A tryptophan on a β-strand lay at the heart of this site on the catalytic subunit of molybdopterin synthase from Acidobacteriota, with a second tryptophan, charged side chains and proline-bearing loops around it. Its partner was a minibinder of 92 residues. Every complex described here was modeled, and every outcome is a prediction drawn from those models, not a measurement.

Target sequence: MLPQAGTHQHDEAQYTDSMAVPLFVVTPARLALEPLVAQVEITGRLDGEGCGAVCTFIGVVRRSHAGRTVRYLEYEAHATLAVRTFERIAHEAVERWPQATLAIHHRVGRLAVGETSVLVAAAAAHRDEAFRVCRYGIERVKQIAPVWKREVCEDGAHWIEGPVADPANDDLRRQALVRACA

Starting binder: SNGRSNISDEEAEELLEEIFEILDRMIEKAGDNKEQRAIARMLRIMAMFAKGNRSMQAYFRKIMERYEPEFREKLSDLSEDYEELMRVVRRL

Predicted complex (target, then binder):
Amino acid sequence: MLPQAGTHQHDEAQYTDSMAVPLFVVTPARLALEPLVAQVEITGRLDGEGCGAVCTFIGVVRRSHAGRTVRYLEYEAHATLAVRTFERIAHEAVERWPQATLAIHHRVGRLAVGETSVLVAAAAAHRDEAFRVCRYGIERVKQIAPVWKREVCEDGAHWIEGPVADPANDDLRRQALVRACA
Amino acid sequence: SNGRSNISDEEAEELLEEIFEILDRMIEKAGDNKEQRAIARMLRIMAMFAKGNRSMQAYFRKIMERYEPEFREKLSDLSEDYEELMRVVRRL
């Protein structure tokens, strides 16, 4: 006789509980790669040819340049605007790669060295597209996402140069495409 | 913030154009000072997103207020422009 709750509730939660997550998130909470990968795979399979590859980028907080001890890093963002910027980036990607799915999760607030600040995931039918879409996603995030960072060191806080461009700047969009297709 | 949030859309856009001009001068004058450029460019992009967006205008004011002592210190070589910027931001 199989235990009903034990067999189906807790065991299924461990193996099948791939919590659906939005494609675009800005959050103070710790980022999780596995649900994001699952989400882009599922979304890609629903769009026709199916998912043959997933490519991910994981941005990690590093110790800064020599000479400073970084205690932590703070990210500032207007969450709603940042999510809309991620949606714009995904729309740009789909115009170029119509069969791809792109997702972007970014953490804000205080992060320790070694913590994940950004996840990008791209699903596509074939690996070349998955690599290109993932690379495009992170290049555009760095160009236009309204997320700013401040390194807090022993000698005080230091603002780090962030995005440099108007989202509508076509030259930078073309640069991101070149880098993604290189 | 009271009456400043009640300015017309046209008044807000005029103030944002002044803010762009001030920040563009600050970016140029910062030159090779990486942190001054990082701050001024950050504020320039926030102001760009604030065009036609009252929520982002409020966020921009909040950032300027939250970090005012730090910005004043770090931008001390640009103090004339910074004080002009603060006067305009307070009207926004």

From the binder's second helix, M42, I45 and M46 rested against target W148, while I39 and M42 met target W159. From its third helix, Y59 lay against target A77 and H78, R66 and E70 formed salt bridges with target E76 and R150, and F71 touched target W159. Each mutant was made from, and compared with, the best design so far, called the template.

The first mutant, I45Y in the second helix, was predicted to bind better. Isoleucine had touched only target W148. Tyrosine kept that contact, spread across loop residues including P146, P163 and V164, and hydrogen-bonded to the backbone of target I144 and A165. Its longer reach and polar tip probably both helped, and it became the template.

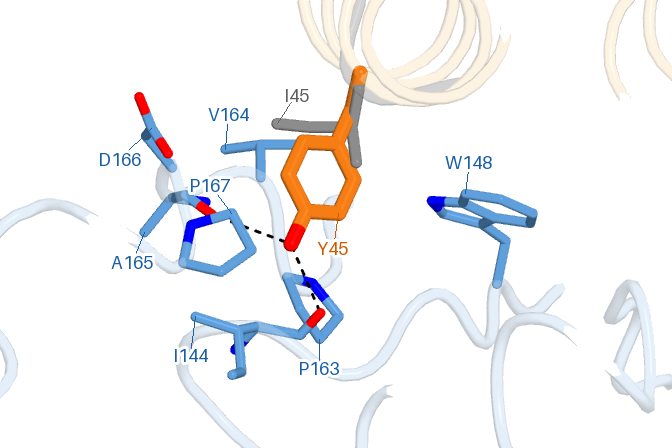
I45Y near target I144, W148 and P163 to P167, with the old side chain gray, the new one orange and target residues blue. Each close-up shows one of several predicted models, with close polar atoms joined by dashes; some don't hold up in repeat predictions, and the text doesn't count them.

With E35D and Y45Q, both in the second helix, predicted binding was stronger again. D35 hydrogen-bonded to target H158, whereas glutamate had leaned on that histidine and bonded to the W159 backbone. Q45 exchanged the ring's broad contact for hydrogen bonds to target W148 and the backbone of G162 and P163. A flexible amide may suit exposed loop backbone, but neither change could be credited alone. Both were kept.

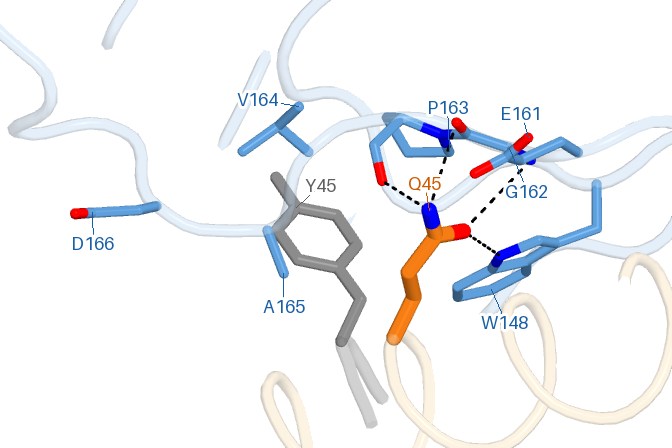
Y45Q beside target W148 and the loop from E161 to D166.

The mutant carrying I39V in the second helix and K74L in the third was inferior by the score. The shorter valine no longer held target W159, and leucine had no amino group to bond to the backbone of target A157. The binder also sat differently, perhaps because these contacts had helped to position it.

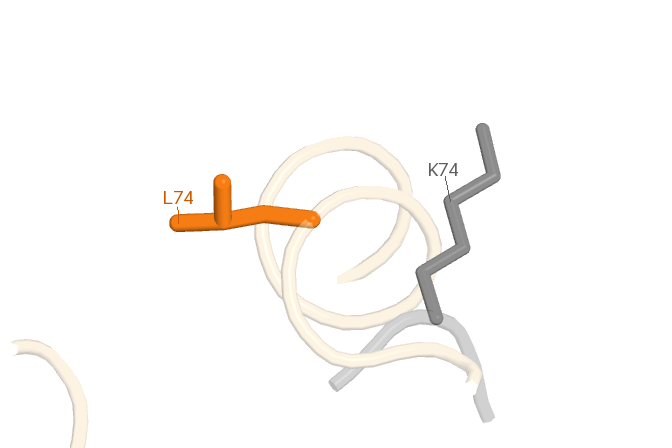
K74L, with the old binder laid onto the new pose and no target residue near enough to draw.

R41I with F71D was expected to be a far weaker binder. In the template, R41 had made a salt bridge with target E161, and F71 had lain against target W159. The mutant could not be placed reliably, so its contacts were unknown. Losing the charge pair and setting a carboxylate beside a tryptophan were both plausible penalties.

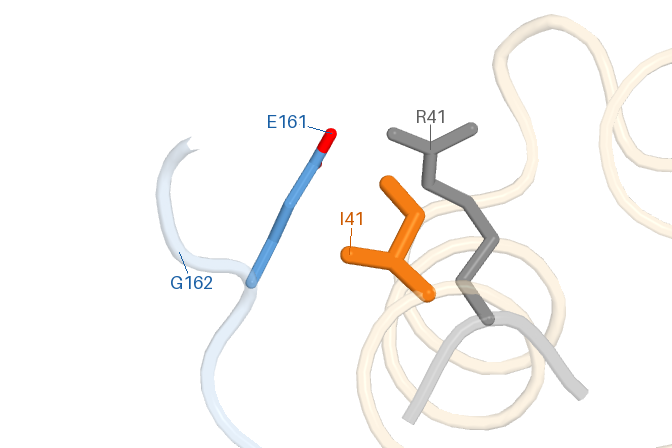
R41I with target E161 and G162.

Pairing M42P with Y59F weakened predicted binding. Methionine had spanned target W148 and W159, which proline only grazed, and binder D35, I39 and E70 lost their holds on target H158 and W159. Proline lacks a backbone NH and may also have distorted the second helix. F59 gave up the tyrosine's hydrogen bonds to target E76 and the A77 backbone, but stayed in place and touched W148.

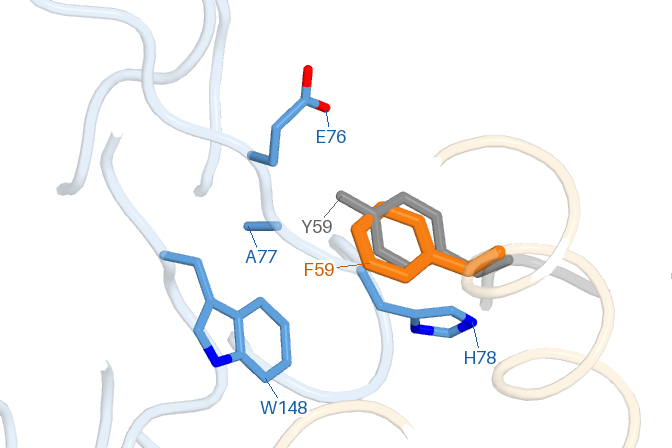
Y59F among target E76, A77, H78 and W148.

Y59F with R66K, both in the third helix, was predicted to bind better. Without the hydroxyl, the ring again nestled among target E76, A77, H78 and W148, and lysine preserved the arginine's salt bridge to E76. Binder F49 gained contact with target V164, while binder Q45 lost its bonds to W148 and P163. The hydroxyl thus seemed dispensable, which pointed to proline as the previous mutant's liability, although the gain here could not be assigned to either change. Both entered the template.

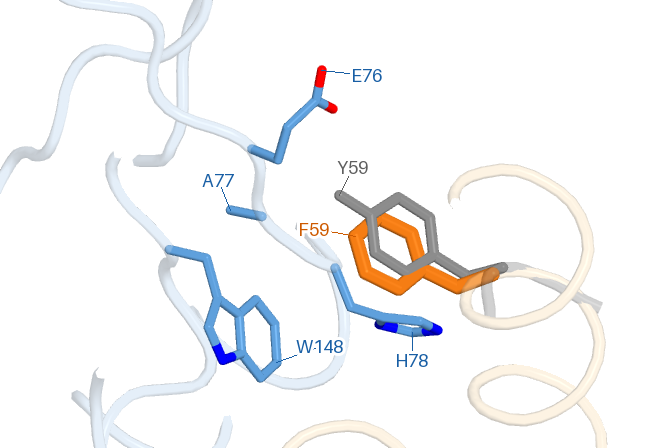
The Y59F change, shown with target E76 to H78 and W148.

Predicted binding was much weaker with M56S and K66N in the third helix. Methionine had reached target H78 and W148, whereas the small serine merely brushed H78 and L81. Asparagine, short and neutral, could not maintain the salt bridge to target E76. Either the lost nonpolar cover or the lost charge pair could have been responsible.

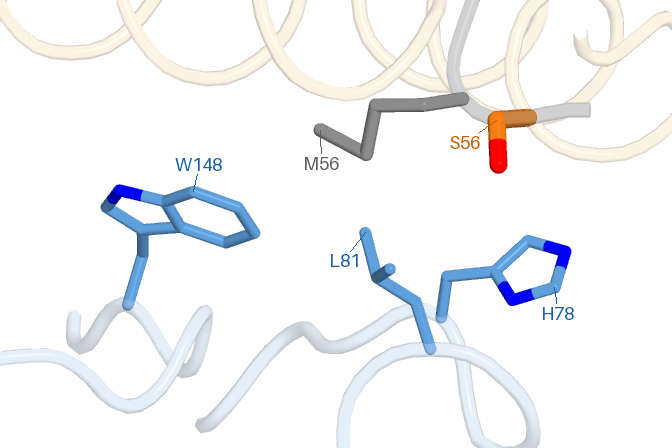
M56S near target H78, L81 and W148.

M42F combined with F71Y was far inferior by the score. F42 still met both target tryptophans but, unlike methionine, missed E161. Y71 hydrogen-bonded to target W159 in place of the phenylalanine's nonpolar contact, and binder E70 lost its own bond there. An indole has only one NH to donate, so the new hydroxyl may have displaced the glutamate.

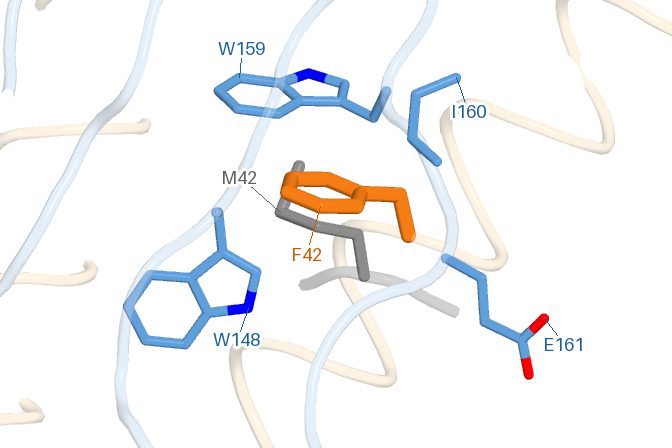
M42F with target W148, W159, I160 and E161.

The single change M42L was predicted to bind much worse. Leucine touched target W148 and W159 but not E161, and the contacts of binder D35 with H158 and binder F49 with V164 disappeared. Hydrophobicity alone was apparently insufficient here. The unbranched, flexible methionine probably fitted between the tryptophans in a way that leucine could not.

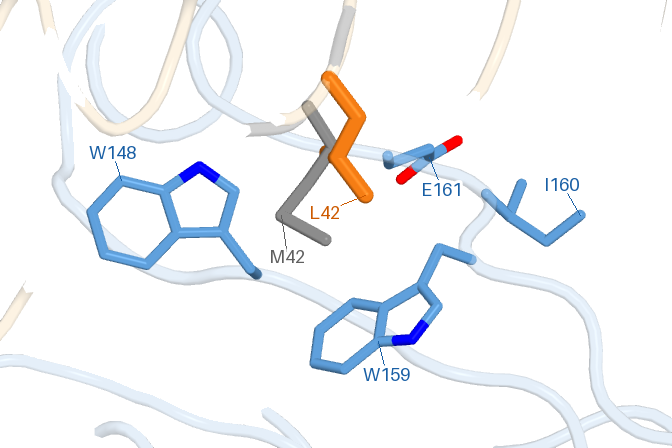
M42L beside target W148 and W159 to E161.

F59L, in the third helix, was expected to be a weaker binder. Phenylalanine had touched target E76, A77, H78 and W148, and leucine retained only H78. The broad, flat ring seemed to bridge a space that the smaller side chain left partly empty.

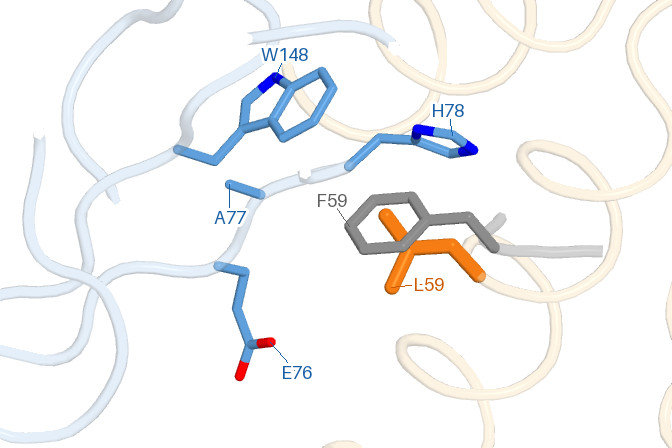
F59L among target E76, A77, H78 and W148.

For A38T with K74M, predicted binding fell sharply. Alanine in the second helix had scarcely reached target W159, while threonine pressed against W159 and E161. Methionine lost the lysine's hydrogen bond to the target A157 backbone, and the binder shifted on the site. Crowding at position 38 was one possible cause, though the earlier mutant lacking K74 had also moved.

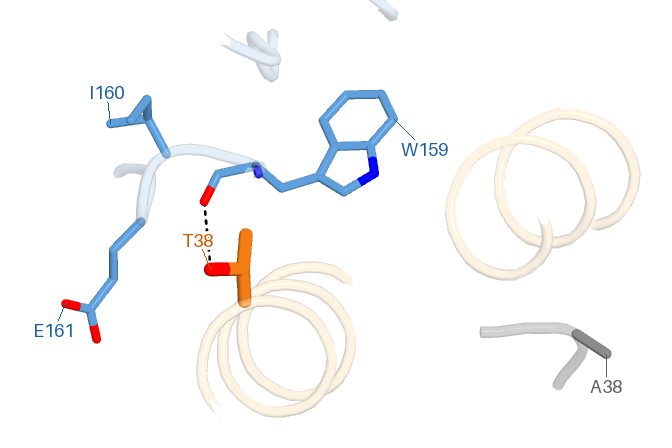
A38T near target W159, I160 and E161, with the old binder laid onto the new pose.

The Q45F mutant was predicted to bind worse. In this template, glutamine hydrogen-bonded to the backbone of target A165. Phenylalanine instead lay along P163, V164 and A165; binder M48 gained contact with target D166, and binder F49 lost V164. Taken with the earlier tyrosine, this suggested that the loop favored a side chain able to bond to its backbone.

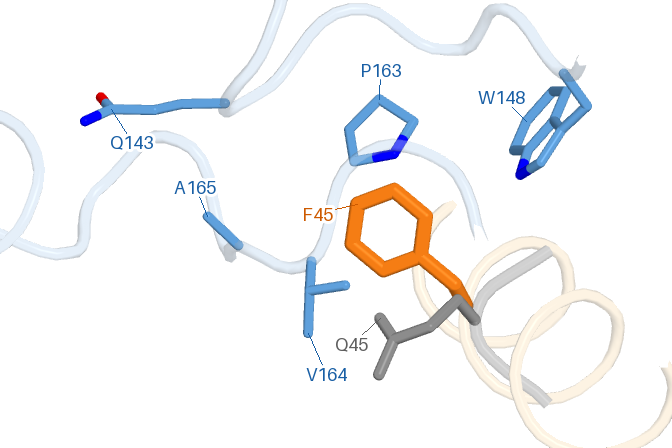
Q45F with target Q143, W148 and P163 to A165.

F49L in the second helix and E70Q in the third gave a mutant far inferior by the score. F49 had covered target P146, W148 and P163 to A165, but leucine kept only P146. Neutral Q70 lost both the salt bridge to target R150 and the hydrogen bond to W159. The binder adopted another pose, perhaps because it had been loosened at separate parts of the site.

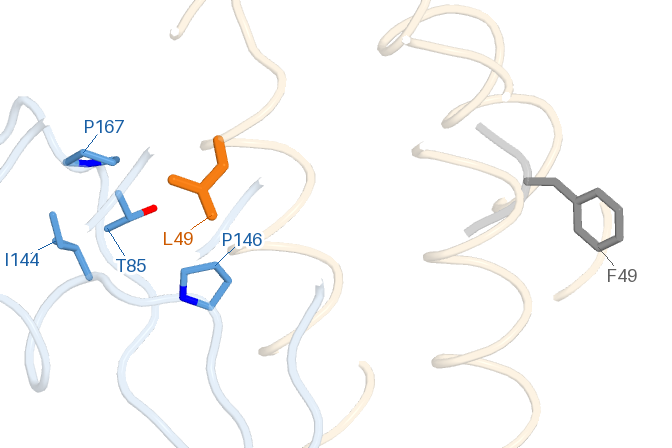
F49L near target T85, I144, P146 and P167, with the old binder superposed on the new pose.

When F59L was combined with F71Y, predicted binding was far weaker. L59 again held only target H78, and Y71 again bonded to target W159 as binder E70 let go. New contacts from binder Q45 to the P163 backbone and binder M46 to W159 did not compensate. The decline exceeded that of F59L alone, implying that the hydroxyl at position 71 carried a cost of its own.

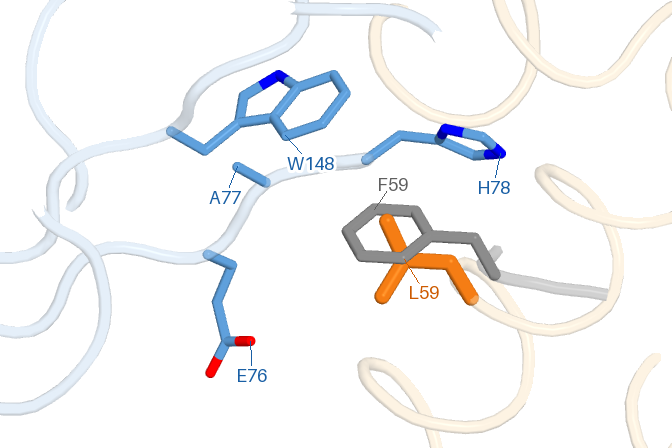
The F59L change, shown with target E76 to H78 and W148.

M46H with F59M was expected to be a much weaker binder. The contacts did not explain this: both new side chains met the same target residues as the old ones, and binder Q45 gained hydrogen bonds, although binder F49 lost V164. A polar histidine against target W148, or a flexible chain replacing a rigid ring, may have fitted less well.

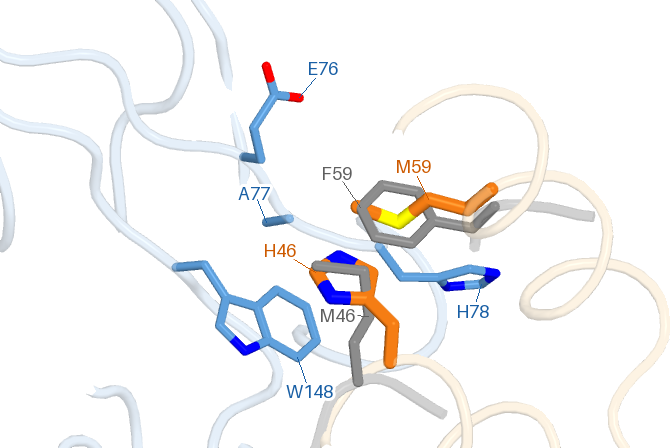
F59M and M46H with target E76, A77, H78 and W148.

The second-helix pair M42Y and F49W was predicted to bind far worse. Y42 kept target W148 but lost W159 and E161. W49 touched target L81 and P146, abandoning W148 and the P163 to A165 stretch. Binder A38 gained contact with W159 and E161, while binder F59 lost E76. The larger rings probably could not occupy the spaces their predecessors had filled.

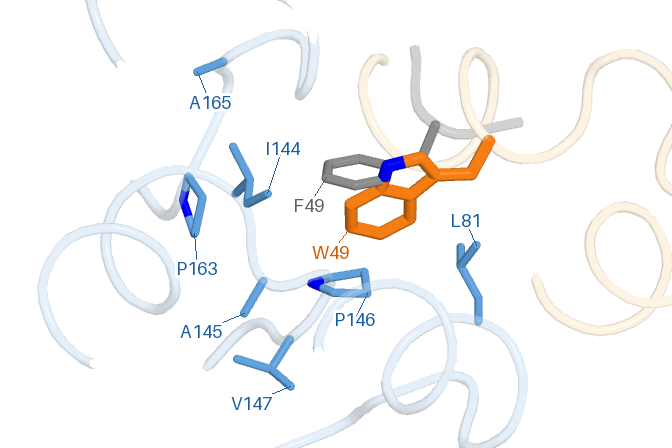
F49W near target L81, I144 to V147, P163 and A165.

On its own, F49I greatly weakened predicted binding. Like tryptophan, isoleucine met target L81 and P146 and missed W148 and P163 to A165, and the binder settled in a different position. Together with the leucine and tryptophan mutants, this suggested that the recess matched the particular size and shape of a phenyl ring.

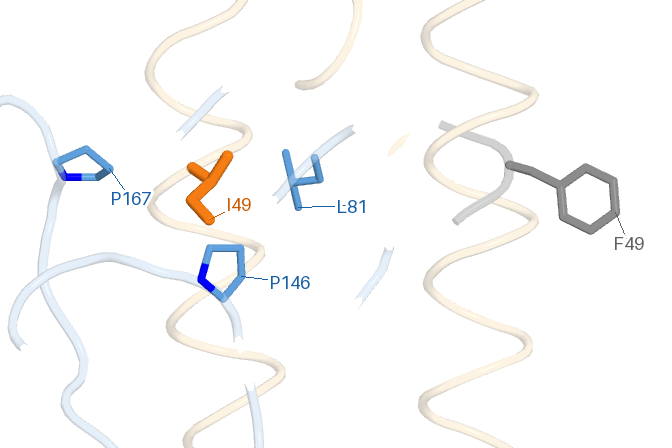
F49I with target L81, P146 and P167, the old binder laid onto the new pose.

M42L together with M56R was far inferior by the score. The two methionines had shared target W148, with M42 also reaching W159 and E161, and M56 reaching H78. No dependable arrangement emerged for the mutant. M42L had already been costly alone, so the effect of a charged arginine at this largely nonpolar contact remained uncertain.

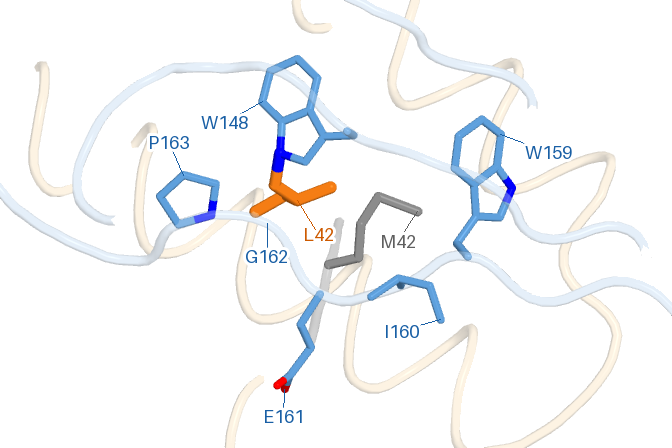
M42L beside target W148 and W159 to P163.

The best design overall was the template carrying E35D, I45Q, Y59F and R66K, which was predicted to bind far better than the start and had a confidently modeled interface.

Final binder: SNGRSNISDEEAEELLEEIFEILDRMIEKAGDNKDQRAIARMLRQMAMFAKGNRSMQAFFRKIMEKYEPEFREKLSDLSEDYEELMRVVRRL

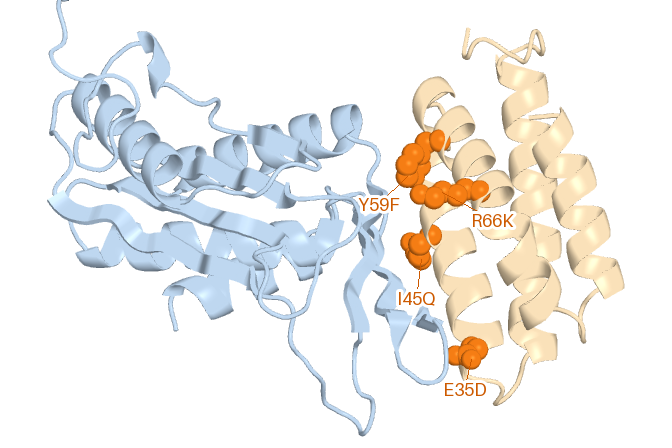
The whole final complex, with the target pale blue, the binder pale orange and side chains that differ from the start as orange spheres.

The predictions favored a binder that covered target W148 and W159 with closely fitted nonpolar side chains. The clearest preferences, each supported by a single change, were methionine at binder position 42 between the tryptophans, phenylalanine at 49 against the proline-bearing loops, and phenylalanine at 59 beside H78. Binder I39, M46, M56 and F71 completed that surface, although the evidence for them came from paired changes.

Around this core, the favored design offered polar partners: Q45 for the loop backbone, D35 for target H158, K74 for the A157 backbone, and R41, K66 and E70 opposite the charges of target E161, E76 and R150. The predictions disfavored proline, leucine or an aromatic ring at 42, smaller or larger substitutes for F49, aliphatic replacements for F59, a hydroxyl at 71, and mutants that removed the surrounding salt bridges or the K74 hydrogen bond.